Researcher: The target is the CUB domain of zinc metalloproteinase nas-27 from Caenorhabditis elegans: CGGVLWASETSQTFYGAVRTRVHSNSVLPTPEHCFWHIRASQGKSIEIQIKNIISPCSMSCSFNALELKLSNFTMTGPRFCCDEHIYNRYSQPKVFQSEGPLAVIGAYARYDYLDFNIEYRAV

The starting design is a 90-residue minibinder: GQTLKITDDLTLKLDGDTLTIIFDGKEFVIDLSKPESTEDRAVIKLGDKIYVRNDDAEDGLRVFVEFKDNKFDMVAVLKNNEMIDYRYLN

Modelled complex:
């Protein structure tokens, strides 16, 4: 699971999903992780907007999460698992930007599926 | 019961604990009282919400429904990995 996405100056959409390794009626102790690398030309950054997340939602994202890694790829980035996490207080989608020509999207699931849609472009 | 027409080919019906998904003449009947998570289907109770997933690989159809207070709360539909409907319901 996972892959590489190439960003252009026009907005592009991407649908991704991660599911648990085995089917269970309960939360699994070990998550399934998938990673997508969004790449742009040297000298550009990547602008990302999470359009939706469809997943069994928990307030702490303990089951499933989408994680954005925008600069320090060895550290945990912001995590999202419910639609309320992807909007600011004015009901506008949050917009994220990487420091350089790489952004990493991590997704993990311990319970059923996490499905997500993003919009991205090089800036 | 409640009925939602999503497209000309896709209708969702809720009657008690029974969700019926009707796509192009095919019926998928889901018992909301029975927890489940399989390749094709999930029914997961999360506090006062019920999360439902129904996958029809033959038609490339993935339907997600969330319920709150015995009512449709959210519907999401993917056809061939493309979101063709996504809505919140009061």

How does it sit?

Modeller: All the structures and binding outcomes here are computed predictions, not measurements. The binder lays its strands across the target. Its Ile44, Leu46 and Tyr51 cover the target loops around Pro56 and Asp112, while its Ser37 and Arg53 make polar contacts with Asp112. Binder Phe64 and Ala76 rest on target Ile54, and binder Leu78 on target Tyr15. Binder Thr38 meets target His23, and binder Tyr86 and Tyr88 reach target Asp83.

Researcher: Binder Tyr86, on strand 10, lies against target Asn52 and hydrogen-bonds to Asp83. Would p.Tyr86Ala likely compromise the binder's hold?

Modeller: Yes, the predicted hold is far weaker. Alanine only grazes Asn52, and binder Tyr88 also loses its hydrogen bond to Asp83, so the tyrosine probably steadies this whole patch. The starting design remains the current lead.

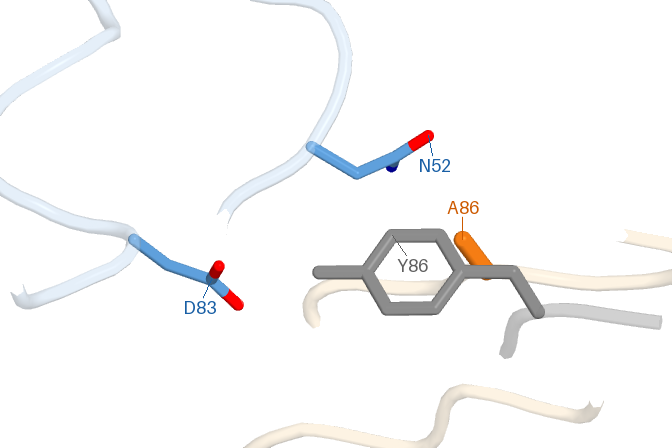
The p.Tyr86Ala site with target Asn52 and Asp83, showing the old side chain in gray, the new one in orange and target residues in blue. Only one of the repeated predictions is pictured each time, with dashes for its possible hydrogen bonds; some don't hold up in repeat predictions, and the text doesn't count them.

Researcher: Binder Arg62, on strand 8, hydrogen-bonds to target Tyr15, contacts Tyr113 and forms a salt bridge with Asp115. Is p.Arg62His enhancing, neutral or detrimental for affinity?

Modeller: Enhancing, by prediction, so this design becomes the current lead. Histidine only brushes target Tyr15 and Arg19. Binder Leu46 gains contact with target Phe63 and Tyr111, while binder Tyr51 lets go of target Asp112. The shorter side chain may let the binder settle differently, though the contacts do not clearly explain the gain.

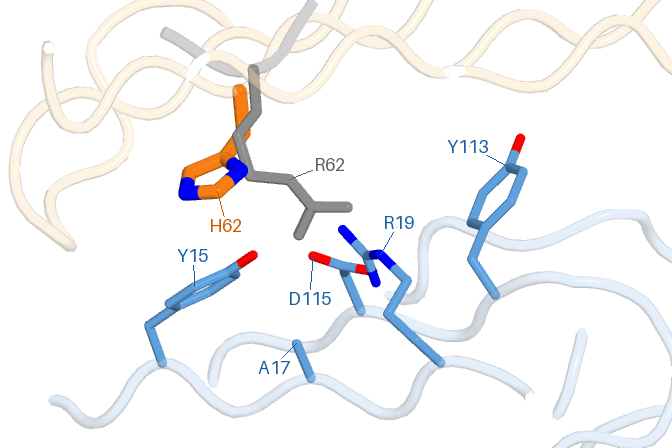
The p.Arg62His site with target Tyr15, Arg19, Tyr113 and Asp115.

Researcher: With His62 carried forward, binder Asp55 on strand 7 forms a salt bridge with target Arg19. Would p.Asp55Glu be an affinity-maturing mutation?

Modeller: No, predicted affinity erodes sharply, and no reliable binding arrangement emerges. The charge is unchanged, which suggests that the site depends on aspartate's shorter reach.

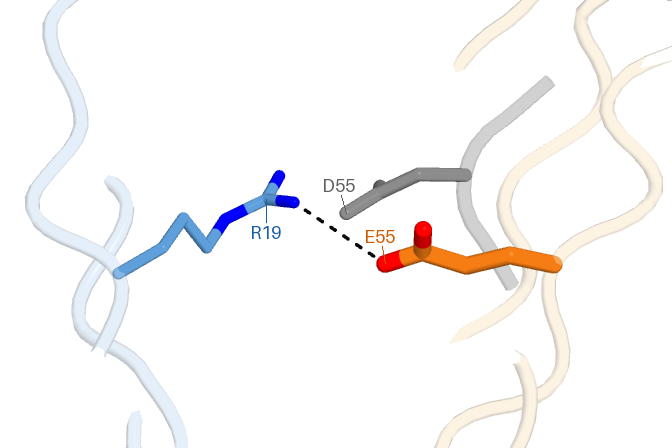
The p.Asp55Glu site with target Arg19.

Researcher: Binder Arg53, on strand 7, pairs with target Asp112 and lies against Tyr113 and the like-charged Arg19. Suppose I claim that p.Arg53Lys binds better than the current lead. Do you agree?

Modeller: I disagree; it is predicted to bind far worse, with no dependable placement. Lysine keeps the charge but lacks the flat guanidinium group, which probably lets arginine stack and form a salt bridge at once.

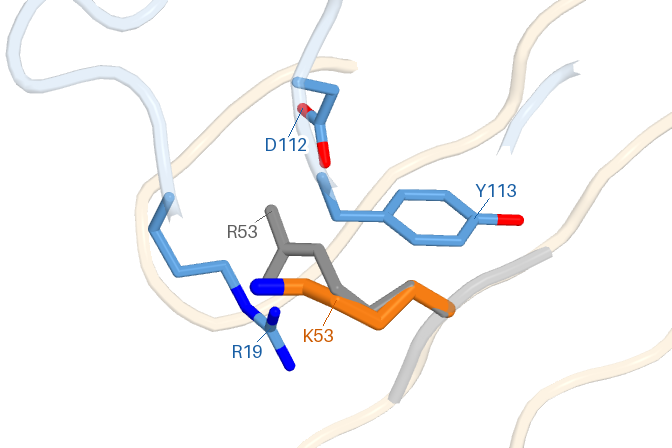
The p.Arg53Lys variant overlaid on the earlier pose, with target Arg19, Asp112 and Tyr113.

Researcher: Binder Val52, also on strand 7, scarcely reaches target Tyr113. Is the binder worse after p.Val52Asn?

Modeller: Yes, modelled binding is far worse, and the docking becomes uncertain. Valine favors strands and asparagine much less so, so the cost may lie in the binder's own fold.

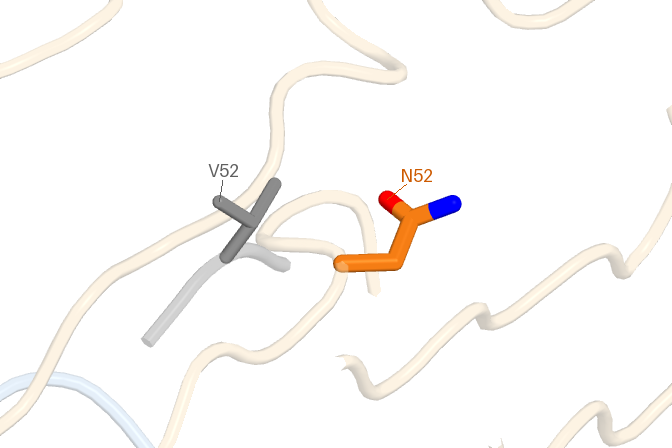
The p.Val52Asn variant overlaid on the earlier pose, with no target residue near enough to draw.

Researcher: Binder Leu46, on strand 6, nestles against target Pro56, Phe63 and Tyr111. Would p.Leu46Ala likely loosen the hold?

Modeller: Yes, the hold is expected to weaken. Alanine keeps only a faint touch on Tyr111, and is probably too short to cover this hydrophobic patch.

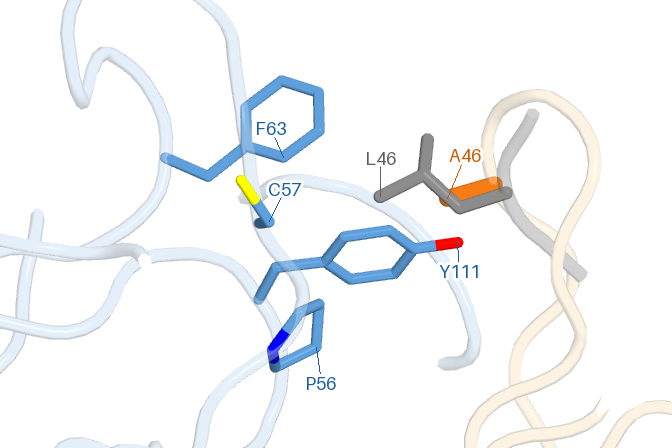
The p.Leu46Ala site with target Pro56, Cys57, Phe63 and Tyr111.

Researcher: Binder Phe64, on strand 8, presses against target Ile54, Tyr113 and Asp115. How would you classify the effect of p.Phe64Asn on affinity?

Modeller: Strongly detrimental in the prediction, which leaves the binder's position unresolved. A small polar amide presumably cannot replace the broad nonpolar ring between Ile54 and Tyr113.

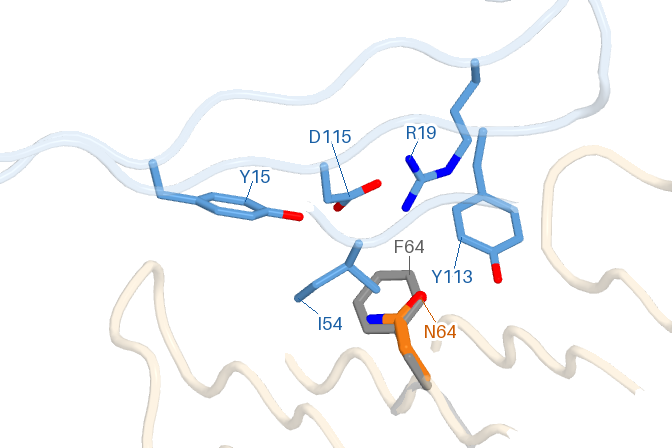
The p.Phe64Asn variant overlaid on the earlier pose, with target residues including Ile54, Tyr113 and Asp115.

Researcher: Back at binder Val52, with its marginal contact to target Tyr113, would p.Val52Phe mature affinity?

Modeller: No, computed affinity falls steeply, and there is no trustworthy complex. Since both a polar and a bulky hydrophobic replacement fare badly, valine's compact, branched shape probably matters within the binder.

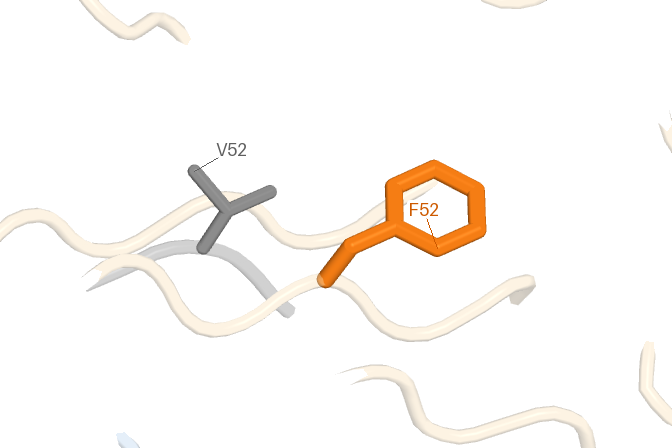
The p.Val52Phe variant overlaid on the earlier pose, with no target residue close enough to show.

Researcher: Binder Arg53 touches target Arg19, Asp112 and Tyr113. The claim is that p.Arg53Pro improves on the current lead. Agree or disagree?

Modeller: Disagree; predicted binding is far worse, with no settled pose. Proline removes the charge that pairs with Asp112 and, lacking a backbone amide hydrogen, may also distort the strand.

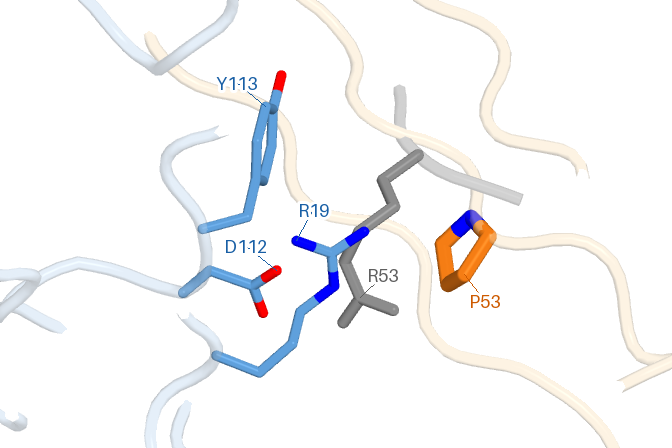
The p.Arg53Pro variant overlaid on the earlier pose, with target Arg19, Asp112 and Tyr113.

Researcher: In the current lead, binder Tyr86 still meets target Asn52 and Asp83. Does p.Tyr86Ser make a worse binder?

Modeller: Yes, far worse, as modelled. Serine hydrogen-bonds to Asn52 but no longer reaches Asp83. Binder Met74 and Met83 pick up target Ile54 and Tyr15 respectively, while binder Asp55 loses its salt bridge to target Arg19. A hydroxyl apparently does not suffice without the ring that carries it outward.

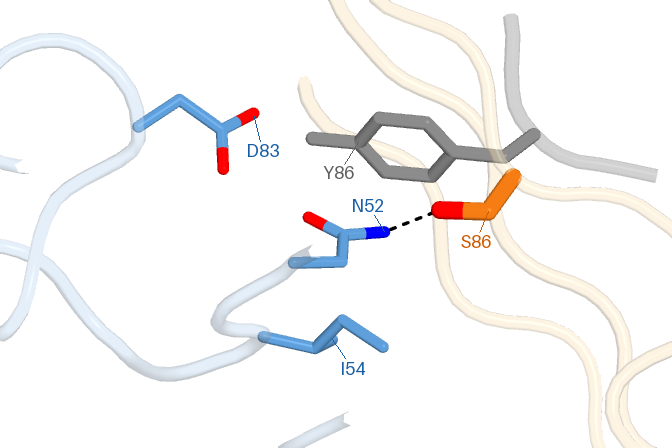
The p.Tyr86Ser site with target Asn52, Ile54 and Asp83.

Researcher: Would p.Tyr86Gly, at that same contact with target Asn52 and Asp83, likely compromise the hold?

Modeller: Yes, the prediction is a far weaker hold, without a clear binding mode. Glycine offers no side chain to either residue, and its flexibility may loosen the strand.

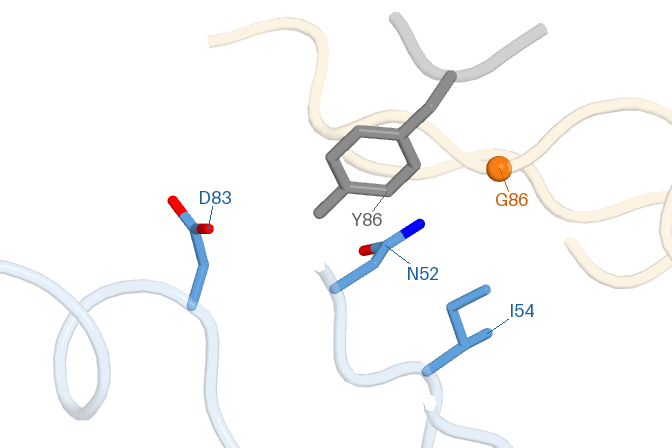
The p.Tyr86Gly site with target Asn52, Ile54 and Asp83.

Researcher: And p.Tyr86Glu, again replacing the ring beside target Asn52 and Asp83: enhancing, neutral or detrimental?

Modeller: Severely detrimental to predicted affinity, and the binder cannot be placed with confidence. Glutamate may repel Asp83, although losing the tyrosine is the feature shared by all the replacements here.

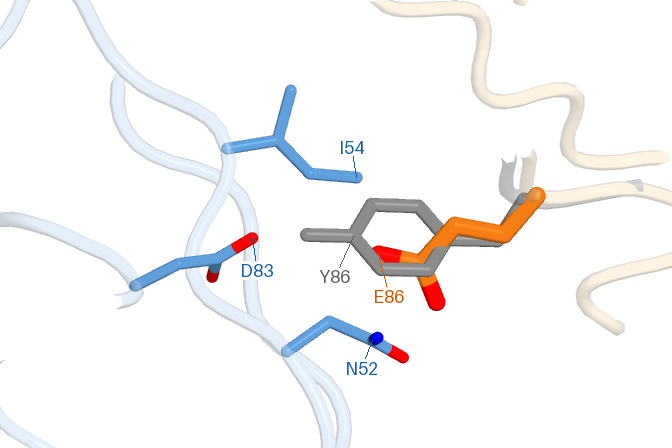
The p.Tyr86Glu variant overlaid on the earlier pose, with target Asn52, Ile54 and Asp83.

Researcher: Binder Arg53 lies along target Arg19 and Tyr113 while pairing with Asp112. Would p.Arg53Trp count as affinity maturation?

Modeller: No, expected affinity drops greatly, and the docking is unreliable. Tryptophan is flat, but bulky and uncharged. Taken with lysine and proline, this suggests that the site needs arginine's shape and charge together.

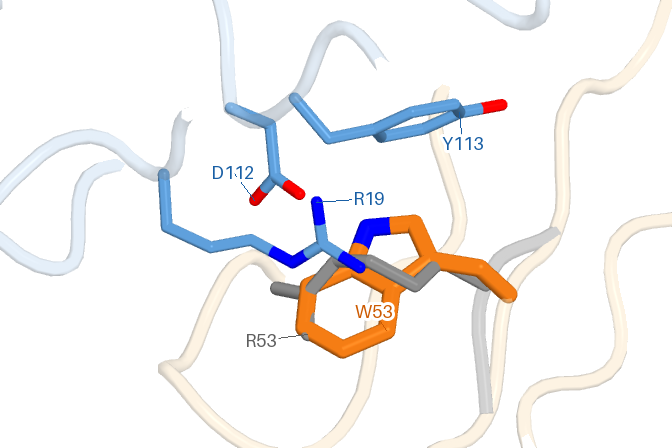
The p.Arg53Trp variant overlaid on the earlier pose, with target Arg19, Asp112 and Tyr113.

Researcher: Binder Asn54, on strand 7, has no consistent contact with the target. If I say p.Asn54Phe binds better than the current lead, do you agree?

Modeller: I agree; it is predicted to bind better, and the design with His62 and Phe54 becomes the current lead. Phenylalanine makes no lasting target contact either. Binder Ser37 gains a hydrogen bond to target His23, and binder Met83 leaves target Asn52. Phenylalanine suits strands and may firm up the binder's sheet, but the contacts alone do not establish the reason.

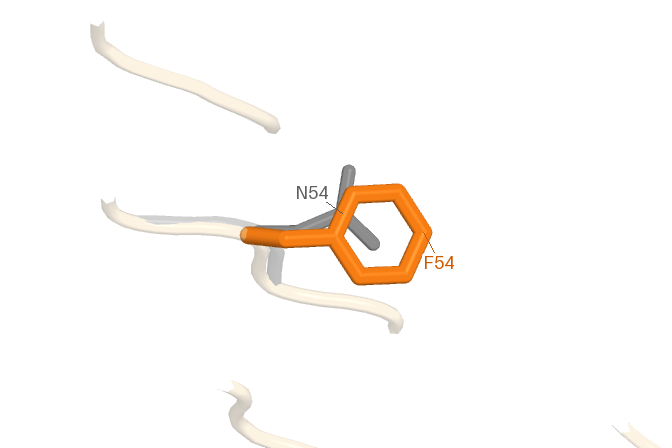
The p.Asn54Phe site, with no target residue near enough to draw.

Researcher: In that design, binder Leu78 on strand 9 leans on target Tyr15. Is binding worse after p.Leu78Asp?

Modeller: Yes, far worse by prediction, with no well-defined complex. Aspartate probably swaps a nonpolar contact with the ring for a charge that is costly to shield from water.

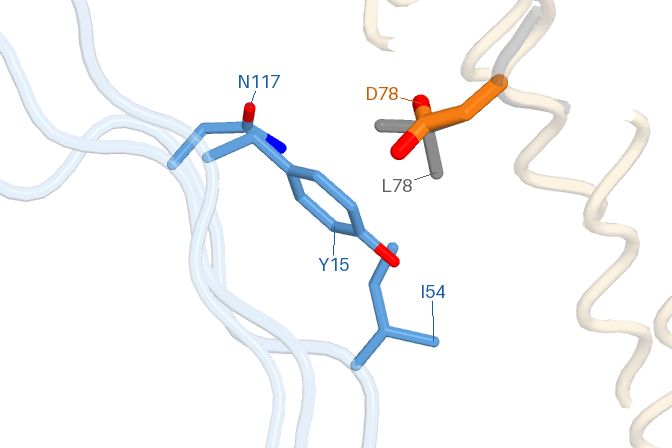
The p.Leu78Asp variant overlaid on the earlier pose, with target Tyr15, Ile54 and Asn117.

Researcher: Binder Phe64 still covers target Ile54, Tyr113 and Asp115. Is p.Phe64Glu likely to compromise the hold?

Modeller: Yes, the modelled hold is far weaker, and no convincing pose remains. Repulsion from Asp115 may contribute, but neutral asparagine also fares badly, which points to the loss of hydrophobic packing.

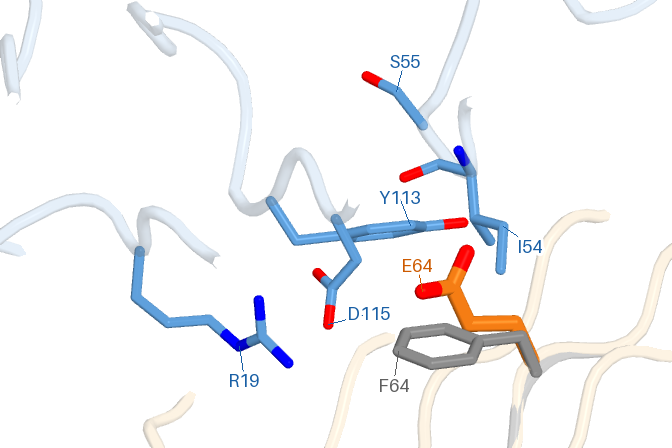
The p.Phe64Glu variant overlaid on the earlier pose, with target residues including Ile54, Tyr113 and Asp115.

Researcher: Binder Glu39 sits in a loop and now just skims target His23. How would you classify p.Glu39Arg?

Modeller: Highly detrimental to computed affinity, leaving the placement in doubt. So light a contact does not explain it, though reversing the charge could disturb the loop or the wider electrostatics.

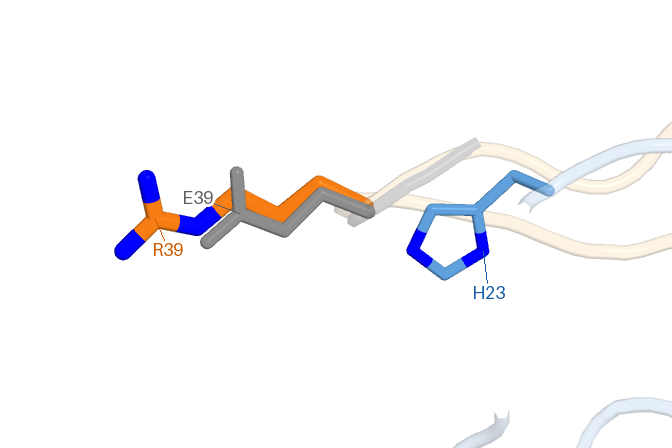
The p.Glu39Arg variant overlaid on the earlier pose, with target His23.

Researcher: Binder Ser37, on strand 5, hydrogen-bonds to target His23 and Asp112 and fits against Asn25. Would p.Ser37Asp mature affinity?

Modeller: No, it heavily erodes predicted affinity, and the binder finds no secure position. Aspartate probably crowds this small polar site while bringing a negative charge next to Asp112.

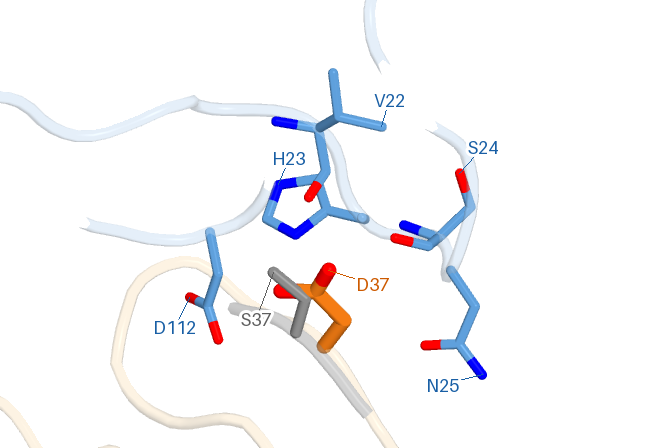
The p.Ser37Asp site with target His23, Ser24, Asn25 and Asp112.

Researcher: Which design comes out best overall?

Modeller: The one carrying p.Arg62His + p.Asn54Phe, which is predicted to bind far better than the start. Its interface is modelled with confidence, with binder His62 now resting against target Tyr15. Its sequence is: GQTLKITDDLTLKLDGDTLTIIFDGKEFVIDLSKPESTEDRAVIKLGDKIYVRFDDAEDGLHVFVEFKDNKFDMVAVLKNNEMIDYRYLN

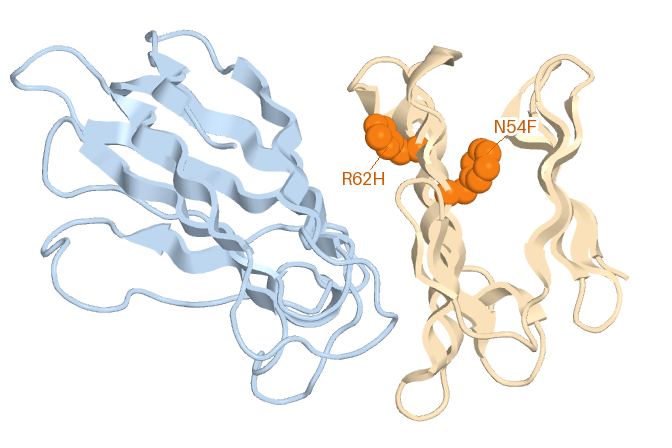
The whole final complex, with the target in pale blue, the binder in pale orange and the side chains from p.Arg62His + p.Asn54Phe as orange spheres.

Researcher: So what does this target want from a binder?

Modeller: The predictions favor a sheet that presents substantial hydrophobic side chains: binder Phe64 over target Ile54 and Tyr113, binder Leu46 against target Pro56, Phe63 and Tyr111, and binder Leu78 on target Tyr15. Around these, they favor closely fitted polar partners: binder Arg53 and Ser37 for target Asp112, binder Asp55 for target Arg19, and binder Tyr86 for target Asn52 and Asp83. They also prefer histidine to arginine at binder position 62, and Val52 and Phe54 in the binder's strand 7, probably as structural support.

They disfavor shrinking the hydrophobic contacts or making them polar, trading binder Tyr86 for a small or acidic residue, placing acids beside the target's aspartates, and reversing the charge of binder Glu39. Even swaps that keep the charge at binder positions 53 and 55 are predicted to cost a great deal, so those salt bridges appear to need matching length and shape as well.